A nanobody against a Klebsiella pneumoniae oxidoreductase, swap by swap

The starting design was a 125-residue nanobody that rested mainly through its CDR3 loop on an SDR family NAD(P)-dependent oxidoreductase from Klebsiella pneumoniae. Every structure and binding outcome here was computed rather than measured.

Target sequence, possibly a single domain: MARVVVITGGGTGIGAACARLMRAAGDRVFITGRREAPLQAVANETGATALVGDAADGEVWRQRLLPAILDQTGGGEVPLFRPGGVGDRPPPPHH

Starting nanobody, numbered sequentially like the target: EVQLVESGGGLVQPGGSLRLSCAASGFTDDYYTMAWFRQAPGKEREGVSGITSSGGSTYYADSVKGRFTISSDNAKNTVYLQMNSLRPEDTAVYYCARVNPLIVGPVYPENFKYWGKGTLVTVSS

Computed backbone of the complex, before any changes:
């Protein structure tokens, strides 16, 4: 059963908080963002896998980030969460 | 055909130094992460150090910080691990690994796709 979550901007306050919660729940969490240092800090804290790249760039997403995630997870569902959007909330955990 | 080949392992006394090399061939991607892992008998494979191809970000496990240094020569497609102040608990088979995304922070075996055969490091009197 796939328990994969991708958090864009996961080096930021809301994204980092989401990563903590989902990792504590046992989810396999990928965080993405442009800035390495904030991503590394969150990965060190939570055990999330930090991939450098801007997921809002469609070419970066399709060509570098998504294929790498699918290759590591063996395919399947890859819920994408964009924290900090109006009305956004983290996806529910899978059981 | 892609390949990773480790070298530089051997027997060394406590306090000694070794330099491991990992030569990569056949890879064409510009955005990748190289890492060193190690596995002692009866233990799980653990991440030692990692380095990204772009930006040169490095990661070290707490157990090796200040003693080990990872570096790369991208023109030669080679990554090095300088191991100083070696201890008996550093005894393990050391593996080079590679994966295409730029991973920063801790390295985990399940995130790496390509693996070398390993090189044995023994730290003993």
């Amino acid at each position: 059963m796939a328990r994969v979550v991708v958090i864009t901007g996961g080096g930021t306050g809301i994204g980092a908080a989401c990563a903590r919660l989902m990792r504590a729940a046992g989810d396999r969490v990928f965080i993405t963002g442009r800035r390495e240092a904030p991503l590394q800090a969150v990965a060190n804290e939570t055990g999330a896998t930090a991939l450098v790249g801007d997921a809002a760039d469609g070419e970066v997403w399709r060509q570098r980030l998504l294929p790498a995630i699918l290759d590591q997870t063996g395919g399947g569902e890859v819920p994408l969460f964009r924290p900090g959007g109006v009305g956004d909330r983290p996806p529910p955990p899978h059981h | 055909e892609v390949q990773l080949v480790e070298s530089g392992g051997g027997l060394v006394q406590p306090g000694g130094s070794l330099r491991l090399s990992c030569a990569a061939s056949g890879f064409t991607d510009d955005y990748y992460t190289m890492a060193w892992f190690r596995q002692a008998p009866g233990k799980e494979r653990e991440g030692v150090s990692g380095i990204t191809s772009s930006g040169g970000s490095t990661y070290y496990a707490d157990s090796v910080k200040g003693r080990f240094t990872i570096s790369s020569d991208n023109a030669k497609n080679t990554v090095y691990l300088q191991m100083n102040s070696l201890r008996p608990e550093d005894t393990a088979v050391y593996y080079c690994a590679r994966v295409n995304p730029l991973i920063v922070g801790p390295v985990y075996p399940e995130n790496f796709k390509y693996w070398g055969k390993g090189t044995l490091v023994t730290v003993s009197s």

CDR3 lay along a target strand, with binder Leu102 and Val104 making backbone hydrogen bonds to target Val52 and Ala50. Helices flanked that strand. On one side, CDR2's Ser57 and Thr58 hydrogen bonded to target Glu36 and Gln40. On the other, CDR1's Tyr31 leaned on target Arg64, while CDR3's Lys113 formed a salt bridge with target Asp71. This design was the first baseline, meaning the best so far, from which each mutant was made and against which it was judged. All swaps were in the binder.

The first mutant combined Asn100Arg and Ile103Val in CDR3. Asn100 had no steady contact, whereas Ile103 lay against the target's Thr49 and Leu51. Predicted binding was weaker, and no reliable pose emerged. The shorter valine may have covered the strand less well, but neither swap was isolated.

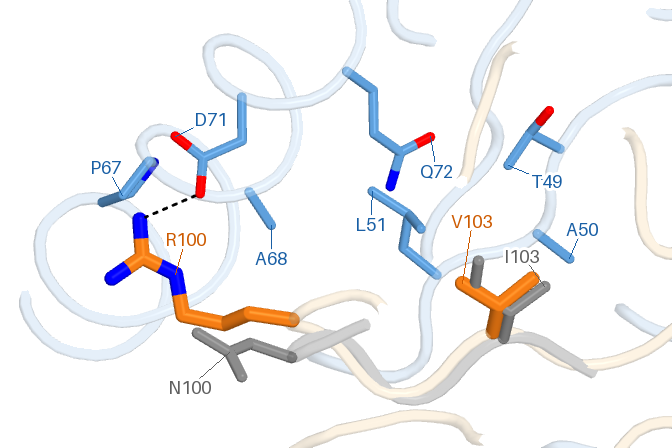
Asn100Arg and Ile103Val near target Thr49, Leu51 and Asp71, with old side chains gray, new ones orange and target residues blue. In every panel, a dashed line is a polar contact in that particular model; the description keeps to bonds found in a majority of the models.

Ile103Val was next paired with Gly105Ala, at a CDR3 glycine that only grazed the target's Gln40 and Asn44. The result was a large predicted loss, with the binder's placement uncertain. Glycine permits backbone angles that other residues resist, so even an added methyl could have strained the loop.

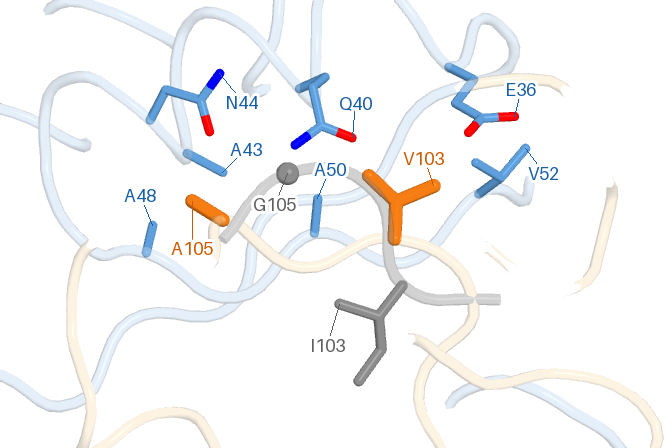
Ile103Val and Gly105Ala with target Gln40, Asn44 and Ala50.

Ser57Arg and Val104His replaced the serine bonded to target Glu36 and the valine nestled among target Glu36, Leu39, Gln40 and Val52. This mutant was expected to be a much weaker binder and could not be confidently placed. Arginine can pair with glutamate, but either larger side chain may have lacked room.

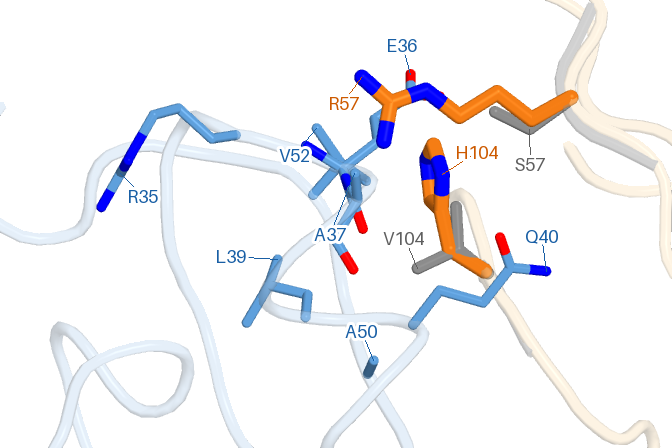
Ser57Arg and Val104His, laid onto the baseline pose, with target Glu36, Leu39 and Gln40.

Val104Phe and Gly105Thr altered that same nestled valine and the lightly touching glycine beside it. They were predicted to diminish binding sharply. No dependable pose was found, perhaps because a ring and a branched side chain crowded the space between the target's strand and helix.

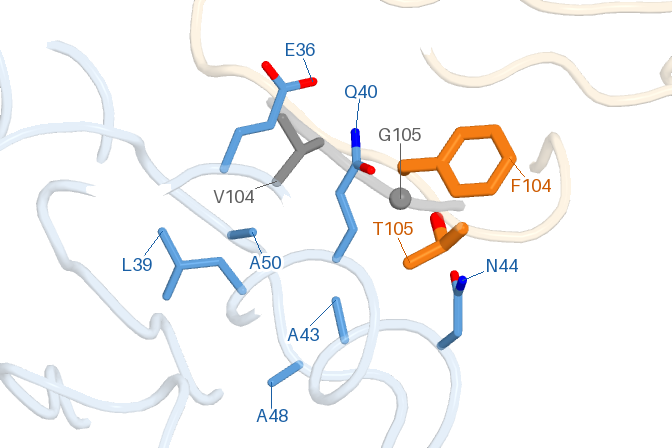
Val104Phe and Gly105Thr with target Leu39, Gln40 and Asn44.

Another mutant joined Ile103Val, on the target strand, to Pro106Trp, where CDR3 rested on the target's Ala43 and Asn44. The pair was expected to hurt, and the binding geometry was unresolved. Besides adding bulk, tryptophan gave up the proline ring that may have held the loop's shape.

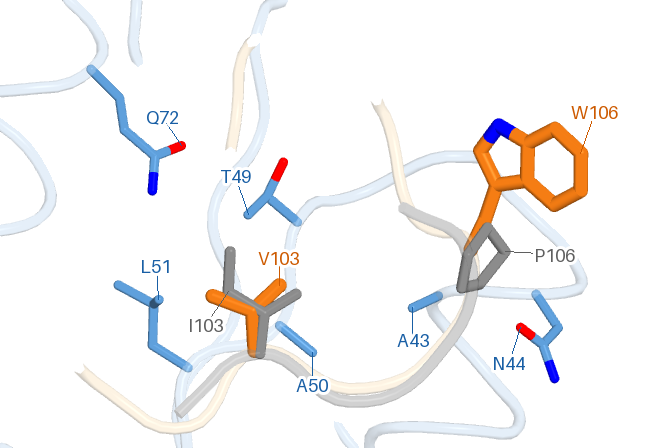
Ile103Val and Pro106Trp with target Ala43, Asn44 and Thr49.

Ile103Val was then combined with Asn111Ser. In CDR3, Asn111 had hydrogen bonded to target Arg28 and Thr49 and pressed against target Gln72. Predicted binding was weaker, with no trustworthy pose. Serine may have been too short to span those partners, although the valine could equally have been responsible.

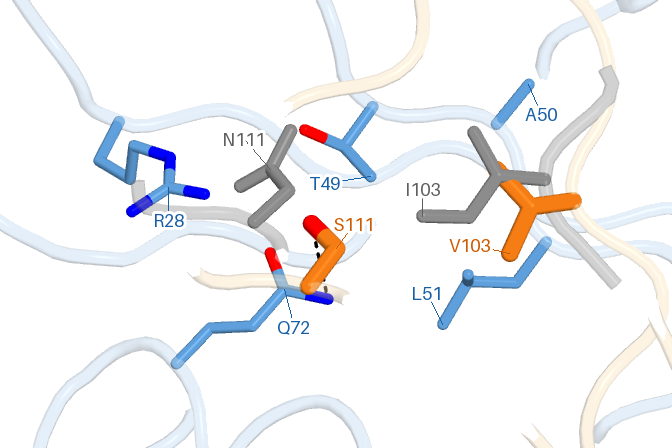
Ile103Val and Asn111Ser with target Arg28, Thr49 and Gln72.

Ile103Phe and Val104Thr changed the neighbors that covered target Thr49 and Leu51 and reached toward target Leu39. A large predicted loss followed, and the pose was uncertain. Threonine resembles valine in shape but would bring a hydroxyl into a partly greasy site, while phenylalanine may have been too broad.

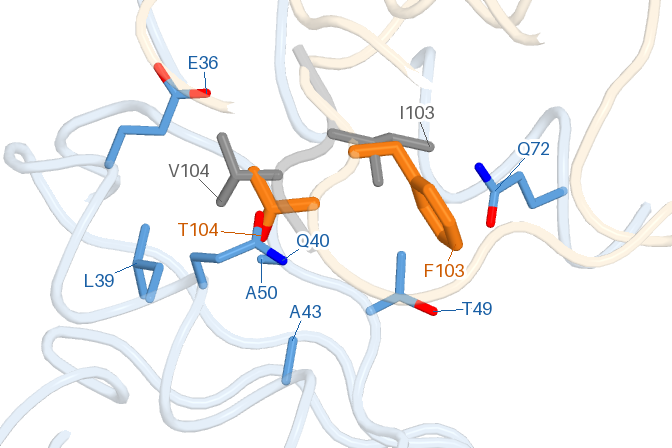
Ile103Phe and Val104Thr with target Leu39, Thr49 and Ala50.

Gly105Tyr and Pro106Gly rewrote the stretch facing the target's Gln40, Ala43 and Asn44. The mutant was expected to be a far weaker binder and had no convincing placement. Exchanging a flexible residue for a bulky one, and a rigid residue for a flexible one, plausibly disrupted the bend.

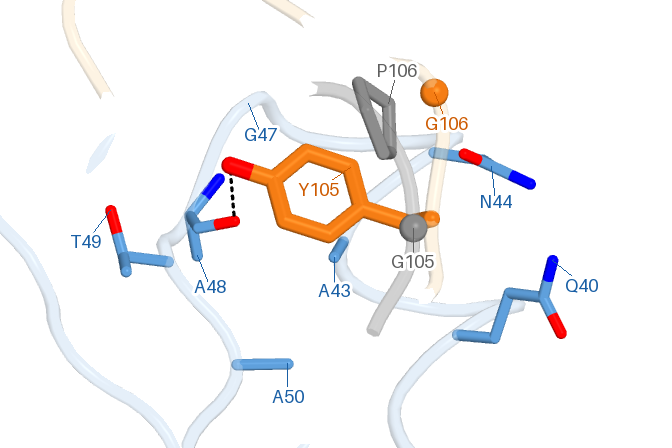
Gly105Tyr and Pro106Gly with target Gln40, Ala43 and Asn44.

Ser57Asp came with Tyr108Asn, replacing the hydrogen-bond partner of target Glu36 and a CDR3 tyrosine that brushed target Gly47. Predicted binding was much weaker, without a settled pose. Aspartate might have repelled the glutamate, and the tyrosine might have supported the loop.

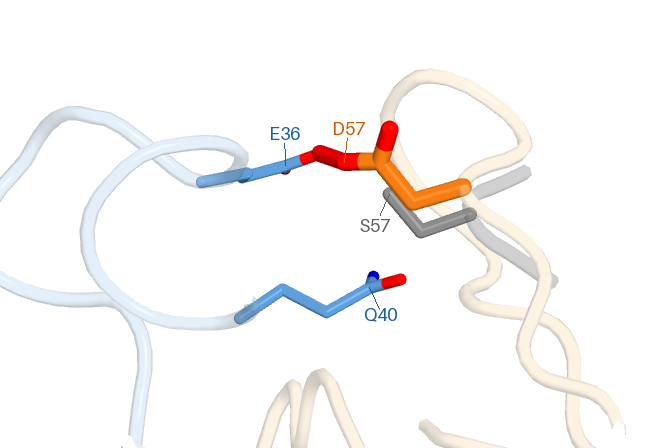
Ser57Asp with target Glu36 and Gln40.

Pro106Thr changed only the proline resting on target Ala43 and Asn44. It was predicted to diminish binding, and the model could not place the binder reliably. Since threonine is of similar size, the result suggested that proline's backbone restraint or nonpolar ring mattered.

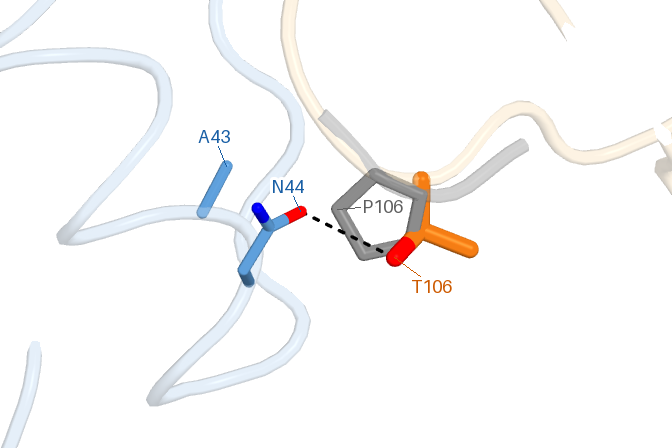
Pro106Thr with target Ala43 and Asn44.

Pro106Leu put a larger, nonpolar side chain against the same target residues. It was expected to hurt badly, again leaving the pose unresolved. Greasiness alone apparently could not replace proline's compact, rigid shape.

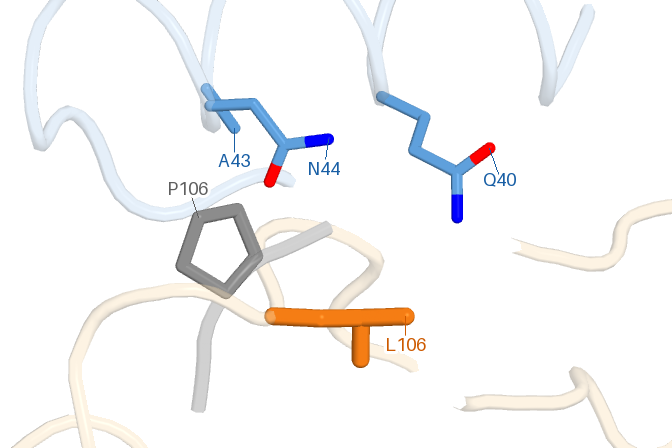
Pro106Leu with target Gln40, Ala43 and Asn44.

Thr52Ser and Leu102Ile were conservative swaps. The binder's Thr52, in CDR2, had no lasting contact, while Leu102 both packed against and backbone-bonded to the target's Val52. The outcome was a predicted loss. Ile102 kept both interactions and Ser52 gained none, so the contacts did not explain it.

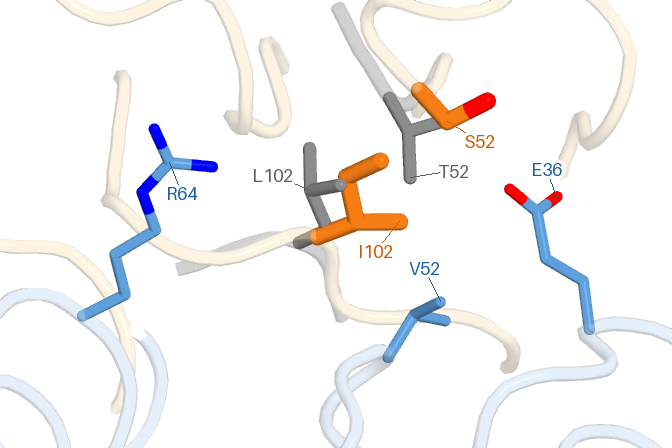
Thr52Ser and Leu102Ile with target Glu36, Val52 and Arg64.

Gly55Leu and Asn111Pro replaced a CDR2 glycine that skimmed target Glu36 and the asparagine bonded to target Arg28 and Thr49. Predicted binding was stronger, and this mutant became the baseline. Pro111 gave up those hydrogen bonds and lay against target Gln72 and Thr73, while Leu55 found no steady partner. Binder Asn100 now met target Ala68, and Leu102 reached target Leu51 and Arg64, as Tyr31 and Pro101 lost their contacts. This repacking may have helped, but neither swap could be credited alone.

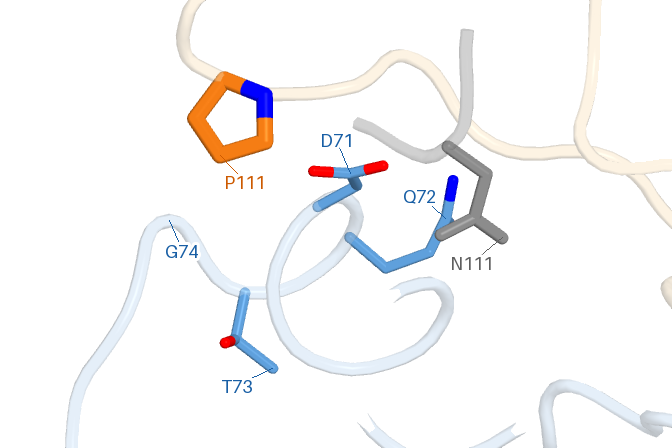
Asn111Pro, with the old binder laid onto the new pose, beside target Gln72 and Thr73.

Ser57Gly and Pro111Gln followed, at a serine now only grazing target Glu36 and the proline against target Gln72 and Thr73. They were predicted to diminish binding greatly, so the baseline stood. The pose shifted: Gln111 bonded to target Thr49 and Gly57 still grazed Glu36. Binder Tyr31, Leu55 and Pro101 gained contacts, but Asn100 and Leu102 lost their new packing. A looser CDR2 may have contributed, though the contacts gave no clear cause.

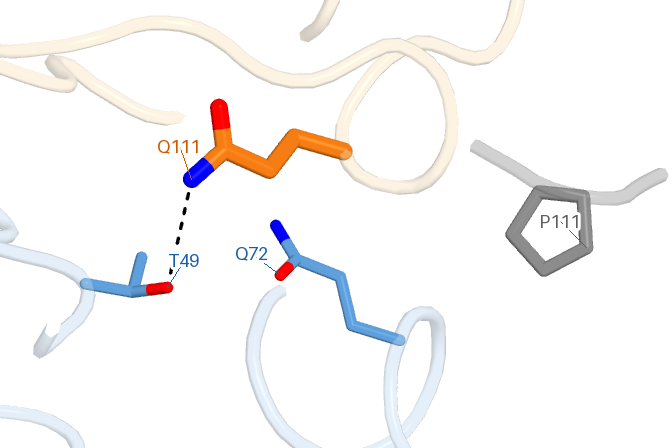
Pro111Gln, with the old binder laid onto the new pose, beside target Thr49 and Gln72.

Pro101Gly and Pro111Asn removed two CDR3 prolines, the first without steady contact and the second against target Gln72 and Thr73. This mutant was expected to be a stronger binder and became the baseline, retaining Leu55. In a shifted pose, Asn111 recovered its bonds to target Arg28 and Thr49, and Gly101 brushed target Leu51, Ala68 and Gln72. Binder Asp30 formed a salt bridge with target Arg64 and Tyr31 bonded to the backbone of target Val52, although Leu102 and Ile103 left target Leu51. A more flexible loop and restored polar contacts may have acted together.

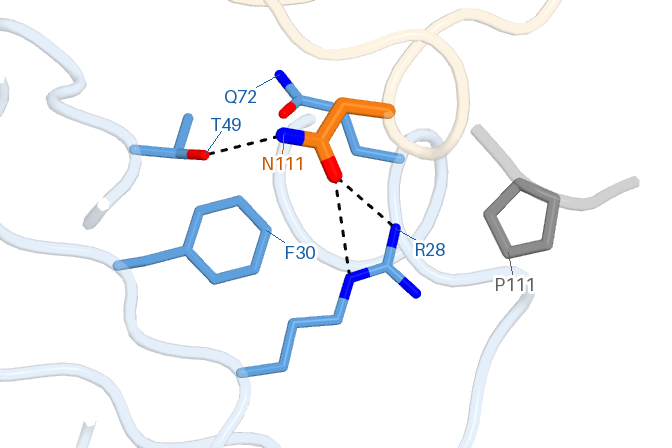
Pro111Asn, with the old binder laid onto the new pose, beside target Arg28, Thr49 and Gln72.

Asn100Arg was now tried alone. By this point Asn100 touched target Ala68 and Asp71 and made a backbone hydrogen bond with target Gln72. The swap was predicted to boost binding and joined the baseline. Arg100 kept those contacts, reached target Pro67 and formed a salt bridge with Asp71, while the new bonds from binder Asp30 and Tyr31 disappeared. A long, positive side chain seemed to suit this helix and its acidic residue. Its earlier predicted loss may have reflected the accompanying Ile103Val or the different baseline.

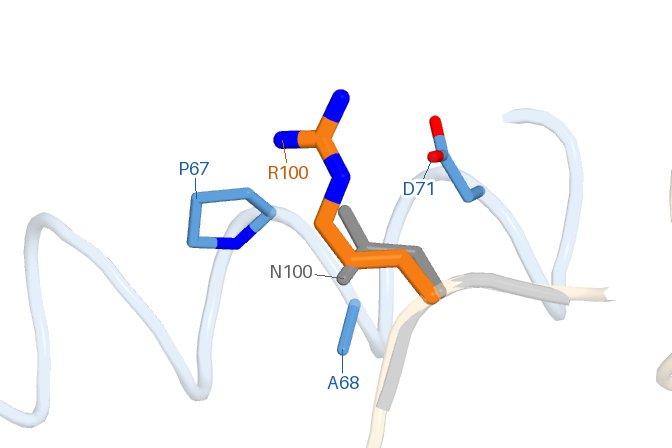
Asn100Arg with target Pro67, Ala68 and Asp71.

Ile103Leu and Val104Ile adjusted the residues lying on target Thr49 and Gln72, and on target Glu36, Ala50 and Val52, respectively. Predicted binding was weaker, and neither was kept. Leu103 traded Gln72 for Leu51, while Ile104 held its backbone bond and traded packing on Ala50 for Gln40. Binder Arg100 and Tyr108 also left target Ala68 and Gly47, suggesting that small shape changes had nudged the whole loop.

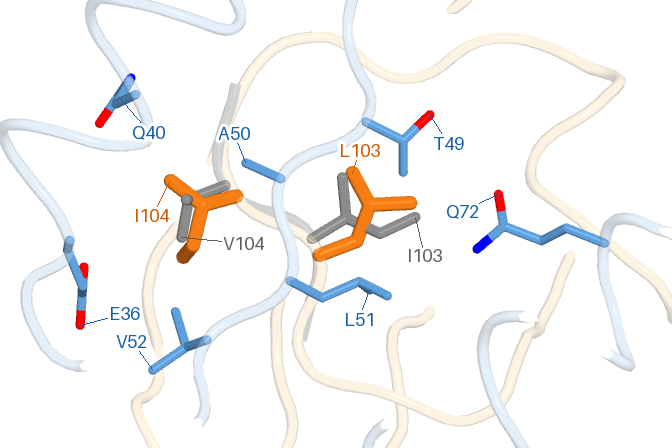
Ile103Leu and Val104Ile with target Gln40, Thr49, Leu51 and Val52.

Val99Ser changed a CDR3 residue that now sat against target Asp71 and Gln72. It brought a large predicted loss and was dropped. Ser99 made no steady contact, and binder Arg100 and Ile103 both lost their hold on Gln72. New CDR2 hydrogen bonds to target Glu36 and Gln40 did not compensate. Valine's nonpolar bulk probably braced this end of the loop.

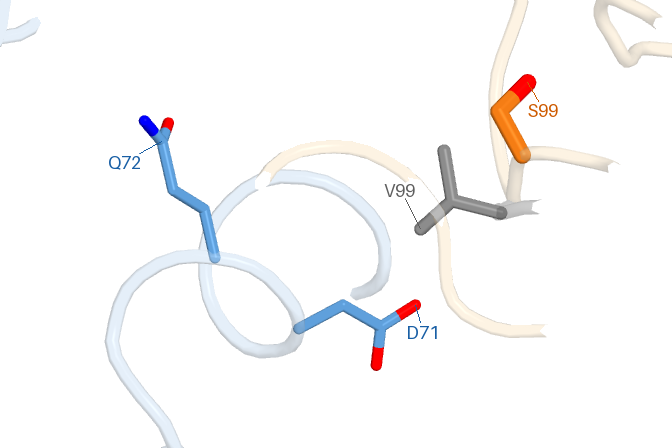
Val99Ser with target Asp71 and Gln72.

Gly105Leu altered only the glycine skimming target Gln40 and Asn44. The mutant was expected to be a much weaker binder. Leu105 touched those residues just as faintly, while binder Leu55 left target Glu36, Val99 left target Gln72, and Arg100 lost its bond to Gln72. The side chain seemingly earned little and disturbed the loop, consistent with the earlier mutants at this position.

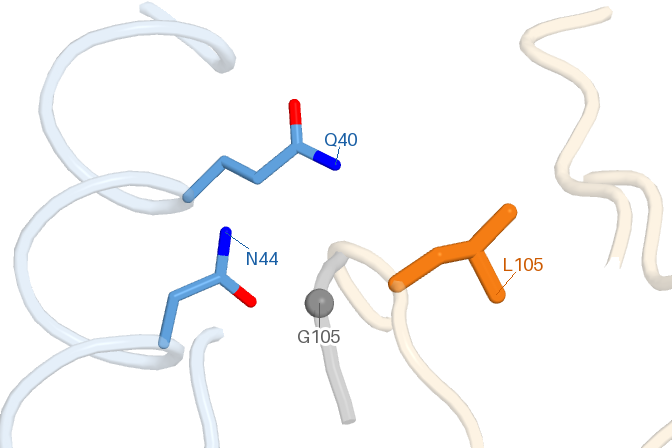
Gly105Leu with target Gln40 and Asn44.

The best design therefore carried Gly55Leu, Asn100Arg and Pro101Gly, with Asn111 restored. Its predicted binding was far stronger than the start's, and its interface was modelled with confidence.

Final nanobody: EVQLVESGGGLVQPGGSLRLSCAASGFTDDYYTMAWFRQAPGKEREGVSGITSSLGSTYYADSVKGRFTISSDNAKNTVYLQMNSLRPEDTAVYYCARVRGLIVGPVYPENFKYWGKGTLVTVSS

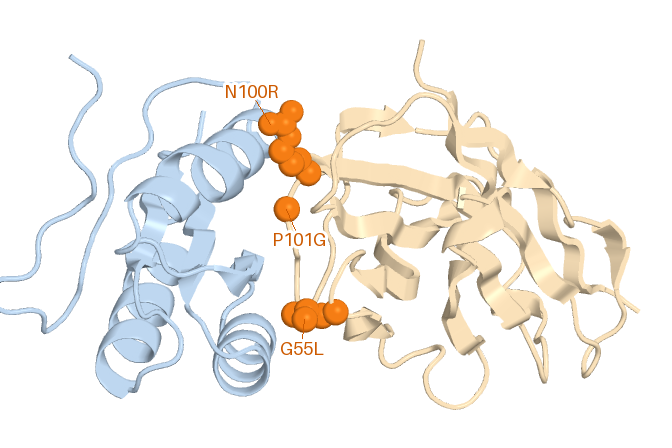
The final complex, with the target pale blue, the binder pale orange and side chains that differ from the start as orange spheres.

The predictions favored a CDR3 that paired its backbone with the target strand through Leu102 and Val104, with aliphatic Ile103 between them. Toward the target's Asp71 helix, they favored nonpolar Val99 and a long, positive Arg100, which shared Asp71 with Lys113. At binder position 111, asparagine bridged target Arg28 and Thr49, though proline was tolerated in one pose. Near target Glu36, the best design used a small hydrogen-bonding Ser57 and nonpolar Leu55. Leu55 and the flexible Gly101 each arrived alongside another swap, so their individual value remained uncertain.

The predictions argued most directly against serine at binder position 99, bulk in place of Gly105, and replacing Pro106. Every mutant altering Ser57, Ile103 or Val104 also brought a predicted loss, although always with a second swap present. Overall, they favored preserving the closely fitted loop along the strand and adding positive charge where it could reach the target's Asp71.